# A nanobody against a bacterial nucleotidyltransferase

A proline set in a helix, with arginines on either side, marks this site on a bacterial nucleotidyltransferase. The binder is a nanobody, numbered sequentially along its chain rather than by an antibody convention. All structures and binding effects here are computed, not measured.

Target sequence: MIPEELSLVSDDLTRITARLAEVLVMEKSDVIRDSAVKRFELCFESAWKAIKVFARLQGKECYSPRECFRTAYQLGLVHYETDWLDMVKDRNEVTHLYKEDFANEVYGRLPRYLAHFQTLIEALKIRSKDFASPST

Starting nanobody: QVQLVESGGGLVQAGGTLKLSCAASGSISGNYRLAWYRQAPGKQRELVASIVNGDYTGYADSVKGRFTISKDNAENTLYLRMNSLKPEDTAVYYCKAHPEIGRRYLDYWGQGTQVTVSS

Computed backbone of the complex, before any changes:
Amino acid sequence: MIPEELSLVSDDLTRITARLAEVLVMEKSDVIRDSAVKRFELCFESAWKAIKVFARLQGKECYSPRECFRTAYQLGLVHYETDWLDMVKDRNEVTHLYKEDFANEVYGRLPRYLAHFQTLIEALKIRSKDFASPST
Amino acid sequence: QVQLVESGGGLVQAGGTLKLSCAASGSISGNYRLAWYRQAPGKQRELVASIVNGDYTGYADSVKGRFTISKDNAENTLYLRMNSLKPEDTAVYYCKAHPEIGRRYLDYWGQGTQVTVSS
């Protein structure tokens, strides 16, 4: 049985990642783009929170998105550290000052980010088996 | 640059089947948003089907259950299988790609292929 906290945060990430995928297959409009960017922000928050829980089970602590993505890379949970750091930059920019041109640029990167969130979900599923409780 | 070339259009009777192909060149590795659009005479171009990363698909209500979008990564080709064709499906069909090239968001369109469905 996998740890309950890891299961809960992994399920949260799975649900919001599905919502991001859902809007990305819709026809682009200002409304769809803005929804996709917002869903990316939620995926980003869910992703680093799930990593934080995983890292703790490995005896590591991380206290920020950047730190948690670096820790996940060091633990072999994720790959392509540069792409995850690109997400940090994009998330910080969209939450600070919204500009339509920048939102369009981020929107164009969301298929790549979606692939990374899906890969993380699969990695958590596989690695969570390492924490299954043995019979007492 | 990305170049898109559609093929497979033609004349078909109502109820028939066609398979459209869109061959892509250039830098369209596997993290693309790809789509088929169509434009009937005197109408606005409309989205028919879309696929993201080869896995996630969406369809216009008018074609759900009849059309299937797919991507062959080995052939670098996008497909649209059209079953149960109706005269109202008559249009020029275009493929569209949103490749990530550098940090720019750019749209690429094919030249179109004509589909004509006779009653």

That proline is the target's Pro111. The site also takes in Leu24 and Val25 at the end of another helix, and the loop from Met26 to Lys28. Each round makes an edit to the running best, initially the starting nanobody.

## The face around the target's Val25 and Pro111

Q: Should Gly58Phe be avoided?

A: Yes, predicted binding drops sharply. The binder's Gly58, in CDR2, only grazes the target's Val25. With phenylalanine the complex has no reliable pose, perhaps because the ring lacks room.

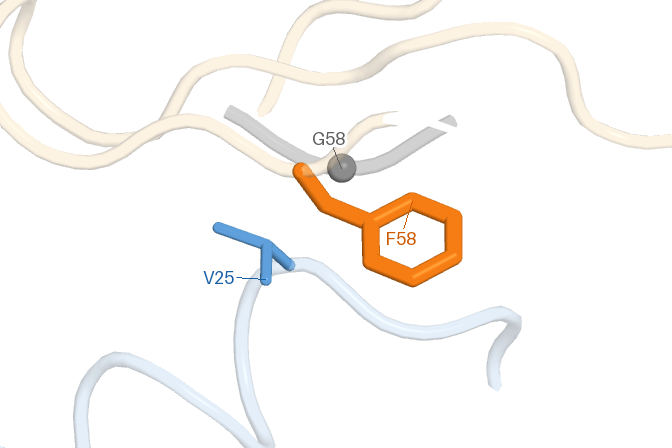
Gly58Phe beside the target's Val25, with the old residue in gray, the new in orange and the target's residues in blue. Throughout, dashed lines are the polar contacts of just the one model drawn; some don't hold up in repeat predictions, and the text doesn't count them.

Q: What is the predicted binding consequence of Arg33Phe?

A: Decline. The binder's Arg33, in CDR1, hydrogen-bonds to the backbone of the target's Leu24 and rests against Tyr107 and Pro111. Phenylalanine cannot donate that bond, which may be why the nanobody docks differently, with the ring against the target's Val23, Met26 and Arg39.

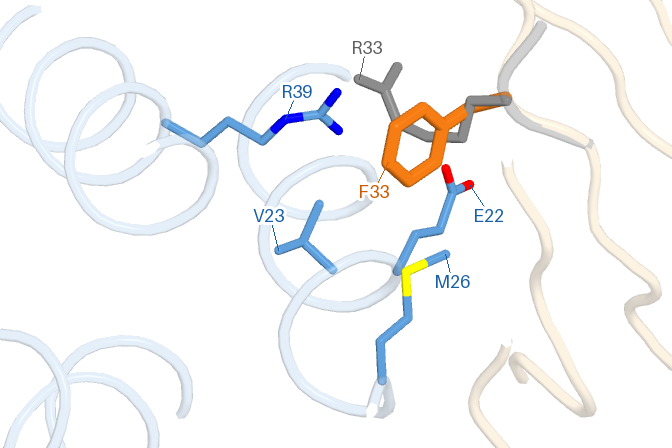
Arg33Phe with the target's Glu22, Val23, Met26 and Arg39, the old binder overlaid on the new pose.

Q: Which way does predicted affinity move with Asn53Leu?

A: Steeply downward. Asn53, in CDR2, lies against the target's Pro111 and hydrogen-bonds to its backbone. Leucine instead meets Leu114 and Ala115 in a shifted pose, while the binder's Val52 loses Pro111 and its Tyr56 loses Leu114. The hydrogen bond probably holds the loop in register.

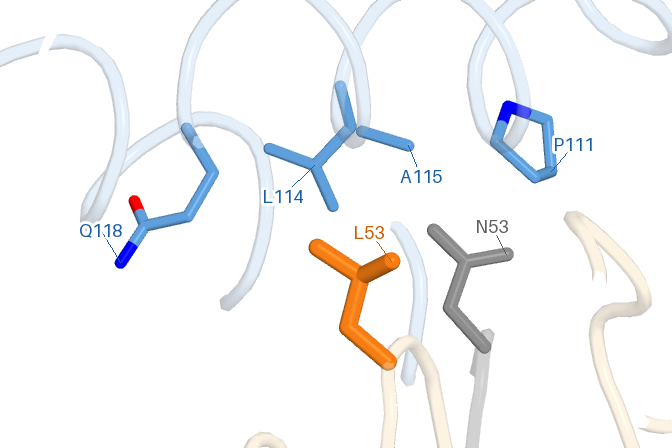
Asn53Leu with the target's Pro111, Leu114, Ala115 and Gln118.

Q: Does Ser50Asp improve recognition of the target?

A: No, modelled recognition is far worse. The CDR2 residue Ser50 hydrogen-bonds to the backbone of the target's Val25, whereas the aspartate variant finds no dependable pose. A carboxylate would be a poor partner for a backbone carbonyl and costly to bury.

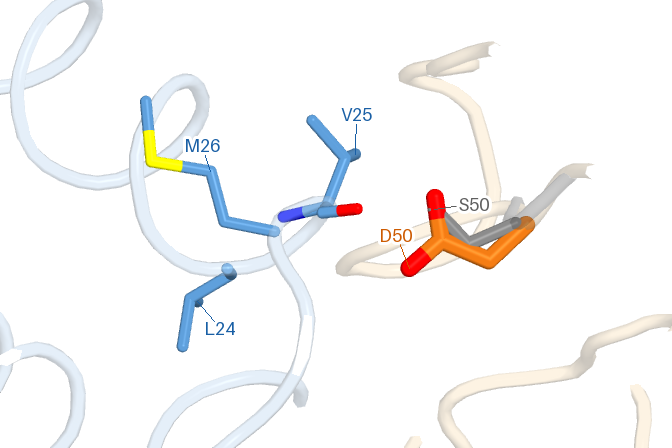
Ser50Asp overlaid on the earlier pose, with the target's Leu24, Val25 and Met26.

Q: Would Gly58Ser bind more weakly than the running best, or more strongly?

A: Much more weakly, by prediction. Even small serine replaces glycine's light touch on the target's Val25 with an uncertain pose. Bulk alone seems an incomplete explanation, and the binder may need glycine's backbone freedom here.

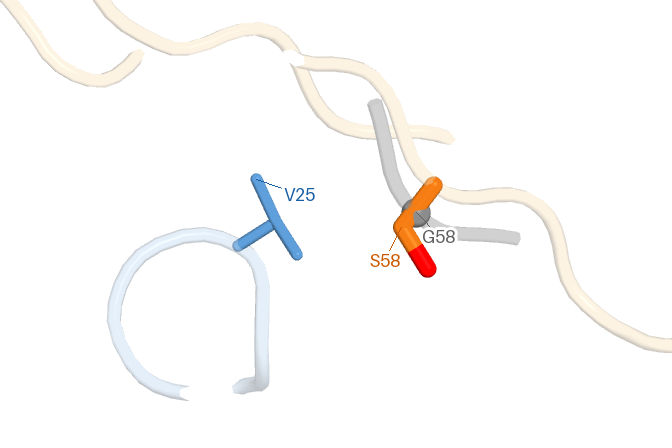
Gly58Ser beside the target's Val25.

Q: Is Thr57Trp an edit to avoid?

A: Yes, computed binding drops. At this CDR2 position, threonine and tryptophan both merely brush the target's Val25, so the large ring adds little. Elsewhere the binder's Tyr105 gains a hydrogen bond to the target's Lys28, but Val52 loses its packing on Pro111, possibly the costlier change.

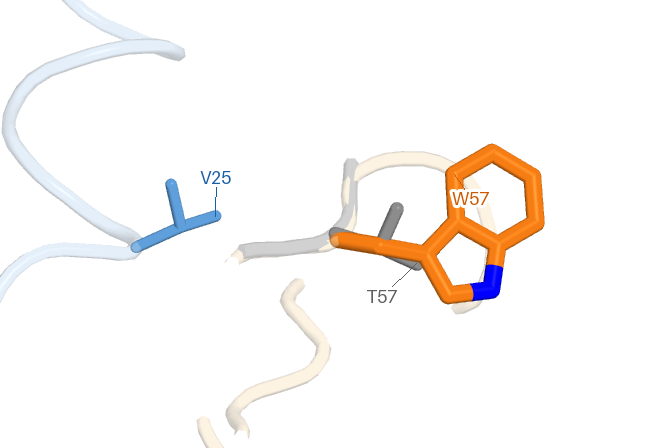
Thr57Trp beside the target's Val25.

Q: What verdict describes the predicted effect of Gly58Arg on binding?

A: Decline. Arginine reaches beyond glycine's faint contact to lie against the target's Val25 and Met26, but the binder's Arg33 comes off Pro111. A flexible chain may be easier to accommodate than the earlier replacements, while still disturbing the fit.

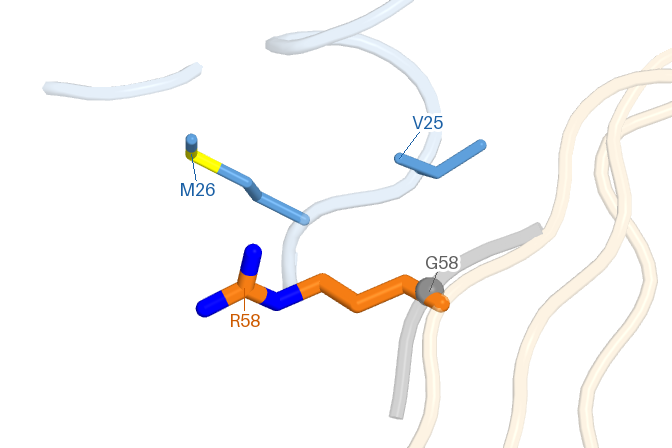
Gly58Arg with the target's Val25 and Met26.

Q: In which direction does Tyr56Asn take the expected affinity?

A: Far downward. Tyr56, in CDR2, sits against the target's Ala21 and Leu114 and hydrogen-bonds to Gln118, bridging two helices. With asparagine no convincing pose emerges. It can form hydrogen bonds, but presumably lacks the ring's reach and nonpolar surface.

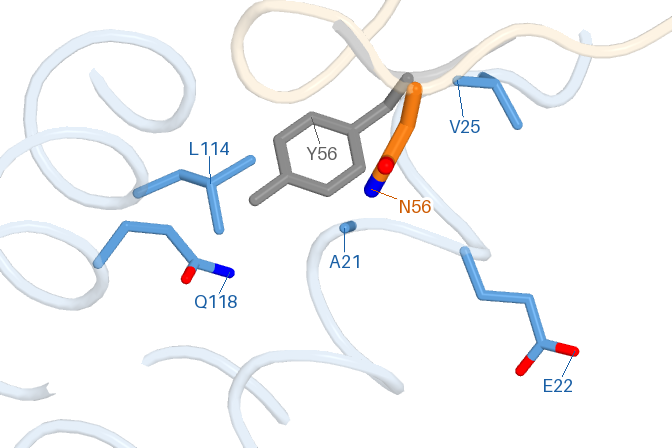
Tyr56Asn overlaid on the earlier pose, with the target's Ala21, Leu114 and Gln118 among the residues drawn.

Q: Does Gly58Asn confer better recognition?

A: No, predicted recognition worsens greatly. Where glycine skims the target's Val25, asparagine leaves the docking unresolved. Asparagine often tolerates glycine-like backbone angles, so limited space may matter as well as backbone shape.

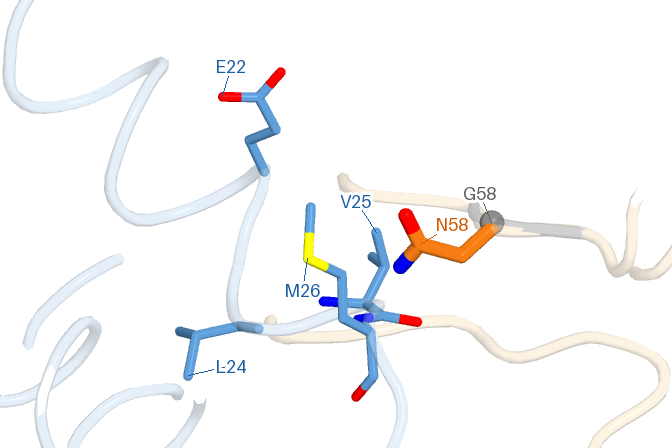
Gly58Asn overlaid on the earlier pose, with the target's Glu22, Leu24, Val25 and Met26.

Q: Would Tyr56Gly be a weaker binder than the running best, or a stronger one?

A: Much weaker, the modelling suggests. Glycine has no side chain to offer the target's Ala21, Leu114 or Gln118, and no reliable pose remains. Together with the asparagine result, this points to tyrosine as an anchor.

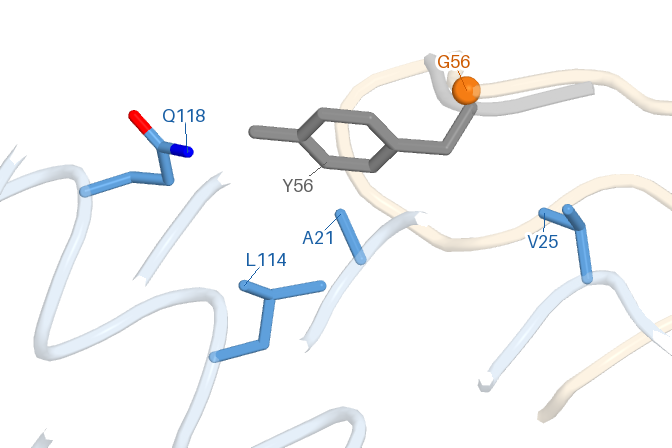
Tyr56Gly overlaid on the earlier pose, with the target's Ala21, Val25, Leu114 and Gln118.

## The nonpolar patch and its charged rim

Q: Should Asn31Arg be avoided?

A: Not necessarily; it is predicted to be about neutral. Asn31, in CDR1, leans on the target's Arg112, while arginine leans on Ala115 instead. The contacts appear to trade evenly, and the running best is unchanged.

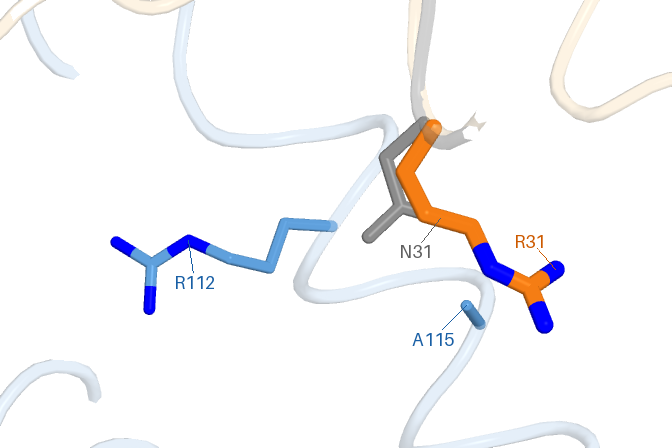
Asn31Arg with the target's Arg112 and Ala115.

Q: What does Val52Lys do to modelled binding?

A: Decline, and a large one. Val52, in CDR2, nestles among the target's Leu24, Val25 and Pro111, but the lysine variant has no trustworthy pose. A long, charged side chain is probably ill suited to this nonpolar patch.

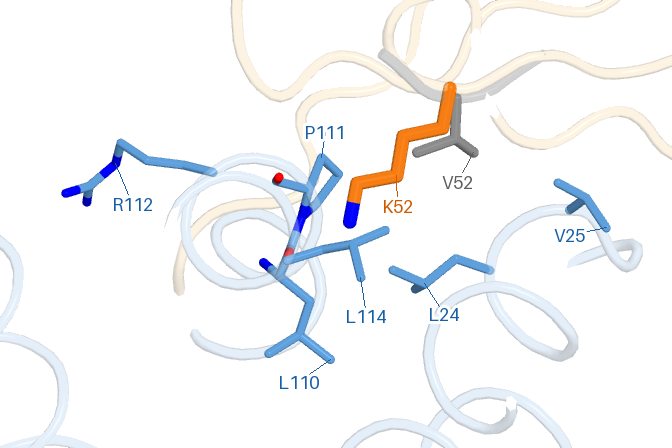
Val52Lys overlaid on the earlier pose, with the target's Leu24, Val25, Pro111 and neighbouring residues.

Q: Where does predicted affinity go with Ser50Phe?

A: Sharply downward. Phenylalanine cannot make serine's hydrogen bond to the backbone of the target's Val25, and the docking becomes uncertain. Since aspartate also fares badly, the spot seems to need a small, neutral hydrogen-bonding group.

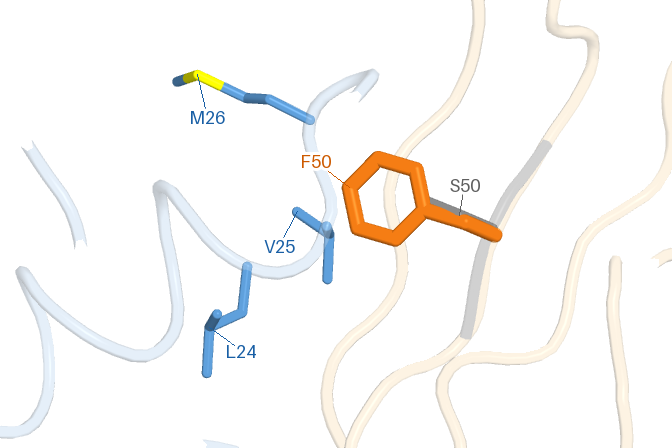
Ser50Phe overlaid on the earlier pose, with the target's Leu24, Val25 and Met26.

Q: Does Arg103Gly improve recognition of the target?

A: No; computed recognition is essentially unaffected. Arg103, in CDR3, forms a salt bridge with the target's Asp90 but also sits near the positive Lys89 and Arg109. Glycine only grazes Arg109, so losing attraction and repulsion together may cancel out. The arginine stays.

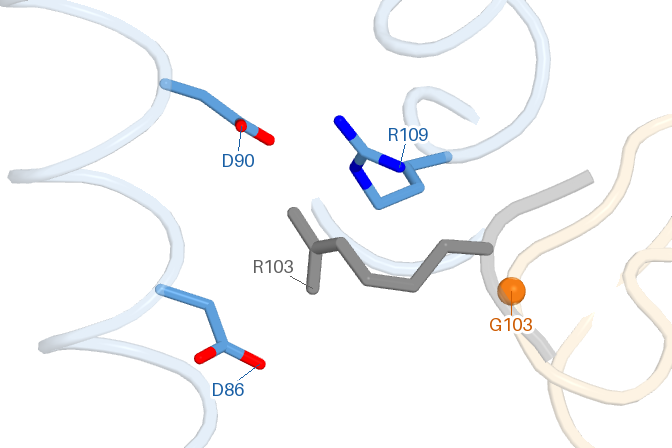
Arg103Gly with the target's Asp86, Asp90 and Arg109.

## CDR1 and the adjoining CDR2 strand

Q: Would Tyr32Asn bind more weakly than the running best, or more strongly?

A: More strongly, by prediction. Tyr32, in CDR1, has no stable contact with the target, and asparagine only just reaches Pro111. Elsewhere, the binder's Arg103 is no longer close to the target's like-charged Lys89. These small changes do not clearly explain the gain, though the loop may settle better. The edit is carried into the new running best.

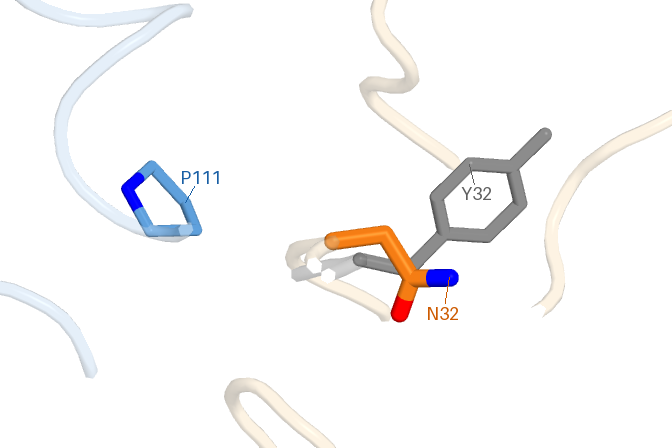
Tyr32Asn beside the target's Pro111.

Q: Should Gly58Ile, made on this running best, be avoided?

A: Yes, expected binding falls heavily. Glycine's slight contact with the target's Val25 gives way to no settled pose. Isoleucine would suit valine chemically, but its branched side chain probably strains a position short of room or backbone freedom.

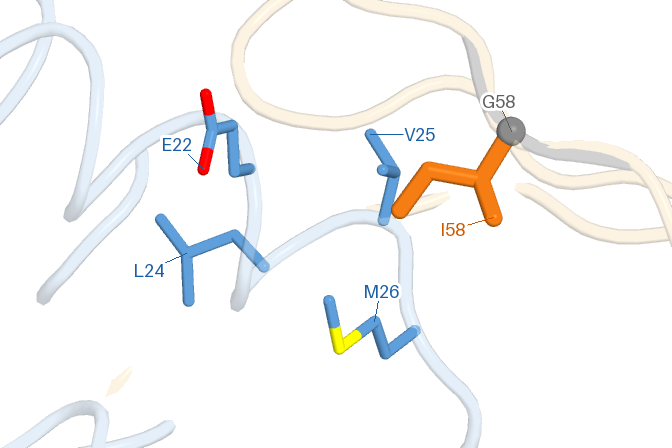
Gly58Ile overlaid on the earlier pose, with the target's Glu22, Leu24, Val25 and Met26.

Q: What is the predicted binding consequence of Arg33Lys?

A: Improvement. In the running best, Arg33 hydrogen-bonds to the target's Tyr107 and to the backbone of Leu24 and Met26, and also presses against Tyr107 and Pro111. Lysine keeps the hydrogen bonds without that packing. Its compact ammonium group may fit these partners more comfortably, although the contacts alone do not show why. Lys33 joins Asn32 in the running best.

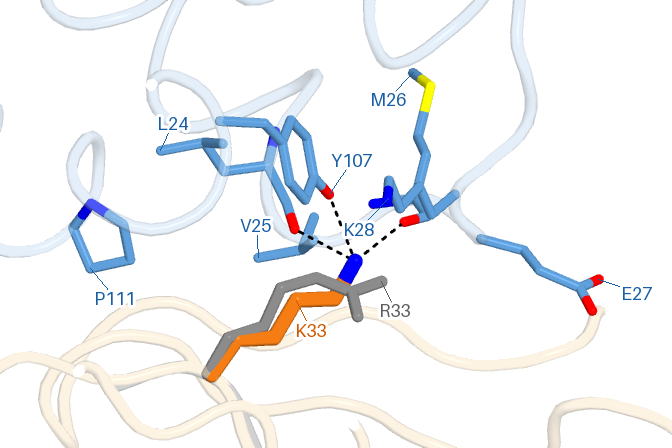
Arg33Lys with the target's Leu24 to Lys28, Tyr107 and Pro111.

Q: Which way does modelled affinity move with Ile28Thr?

A: Hardly anywhere. Neither isoleucine nor threonine at this CDR1 position keeps contact with the target. The binder's Glu100 gains packing against the target's Arg112, and its Arg103 gains a salt bridge with Glu105, without a clear net benefit. The edit is not kept.

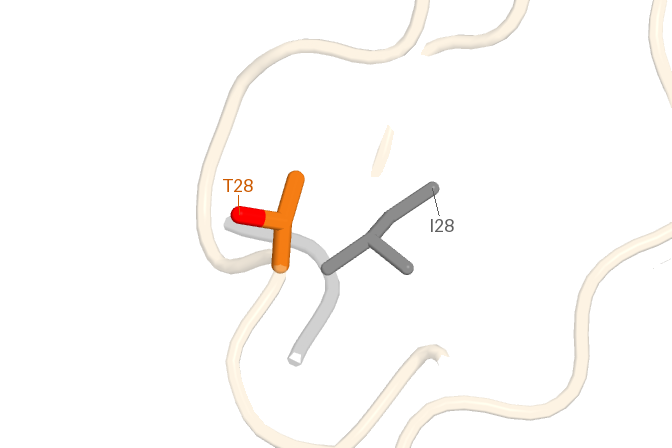
Ile28Thr, with no target residue close enough to be drawn.

## The whole interface

The best design overall is Tyr32Asn + Arg33Lys. It has a confidently modelled interface and is predicted to bind far better than the starting nanobody.

Final nanobody: QVQLVESGGGLVQAGGTLKLSCAASGSISGNNKLAWYRQAPGKQRELVASIVNGDYTGYADSVKGRFTISKDNAENTLYLRMNSLKPEDTAVYYCKAHPEIGRRYLDYWGQGTQVTVSS

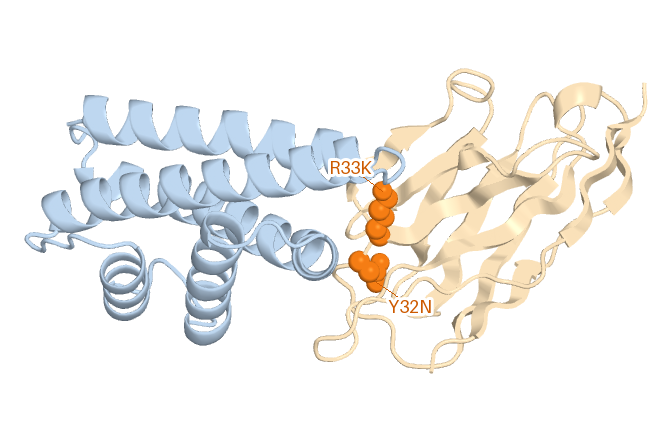
The final complex, with the target in pale blue, the binder in pale orange and the side chains of Tyr32Asn + Arg33Lys as orange spheres.

The predictions favor a closely fitted CDR2. The binder's Val52 supplies a compact nonpolar side chain for the target's Leu24, Val25 and Pro111, and its Tyr56 spans Ala21, Leu114 and Gln118. Small, neutral polar side chains, Ser50 and Asn53, bond to the target's backbone at Val25 and Pro111. At binder position 58, glycine beats every replacement tried.

In CDR1, the predictions favor a positively charged hydrogen-bond donor at position 33, with lysine ahead of arginine, and asparagine over tyrosine at 32. Binder positions 28, 31 and 103 tolerate the edits tried. The binder's Glu100 forms a salt bridge with the target's Arg112, while His98, Tyr105 and the framework's Leu47 add packing, though their importance is untested.

The edits to avoid, by these predictions, add charge at 50 or 52, add a bulky ring at 50 or 57, shrink Tyr56, replace Gly58, or swap the hydrogen-bonding side chains at 33 and 53 for nonpolar ones.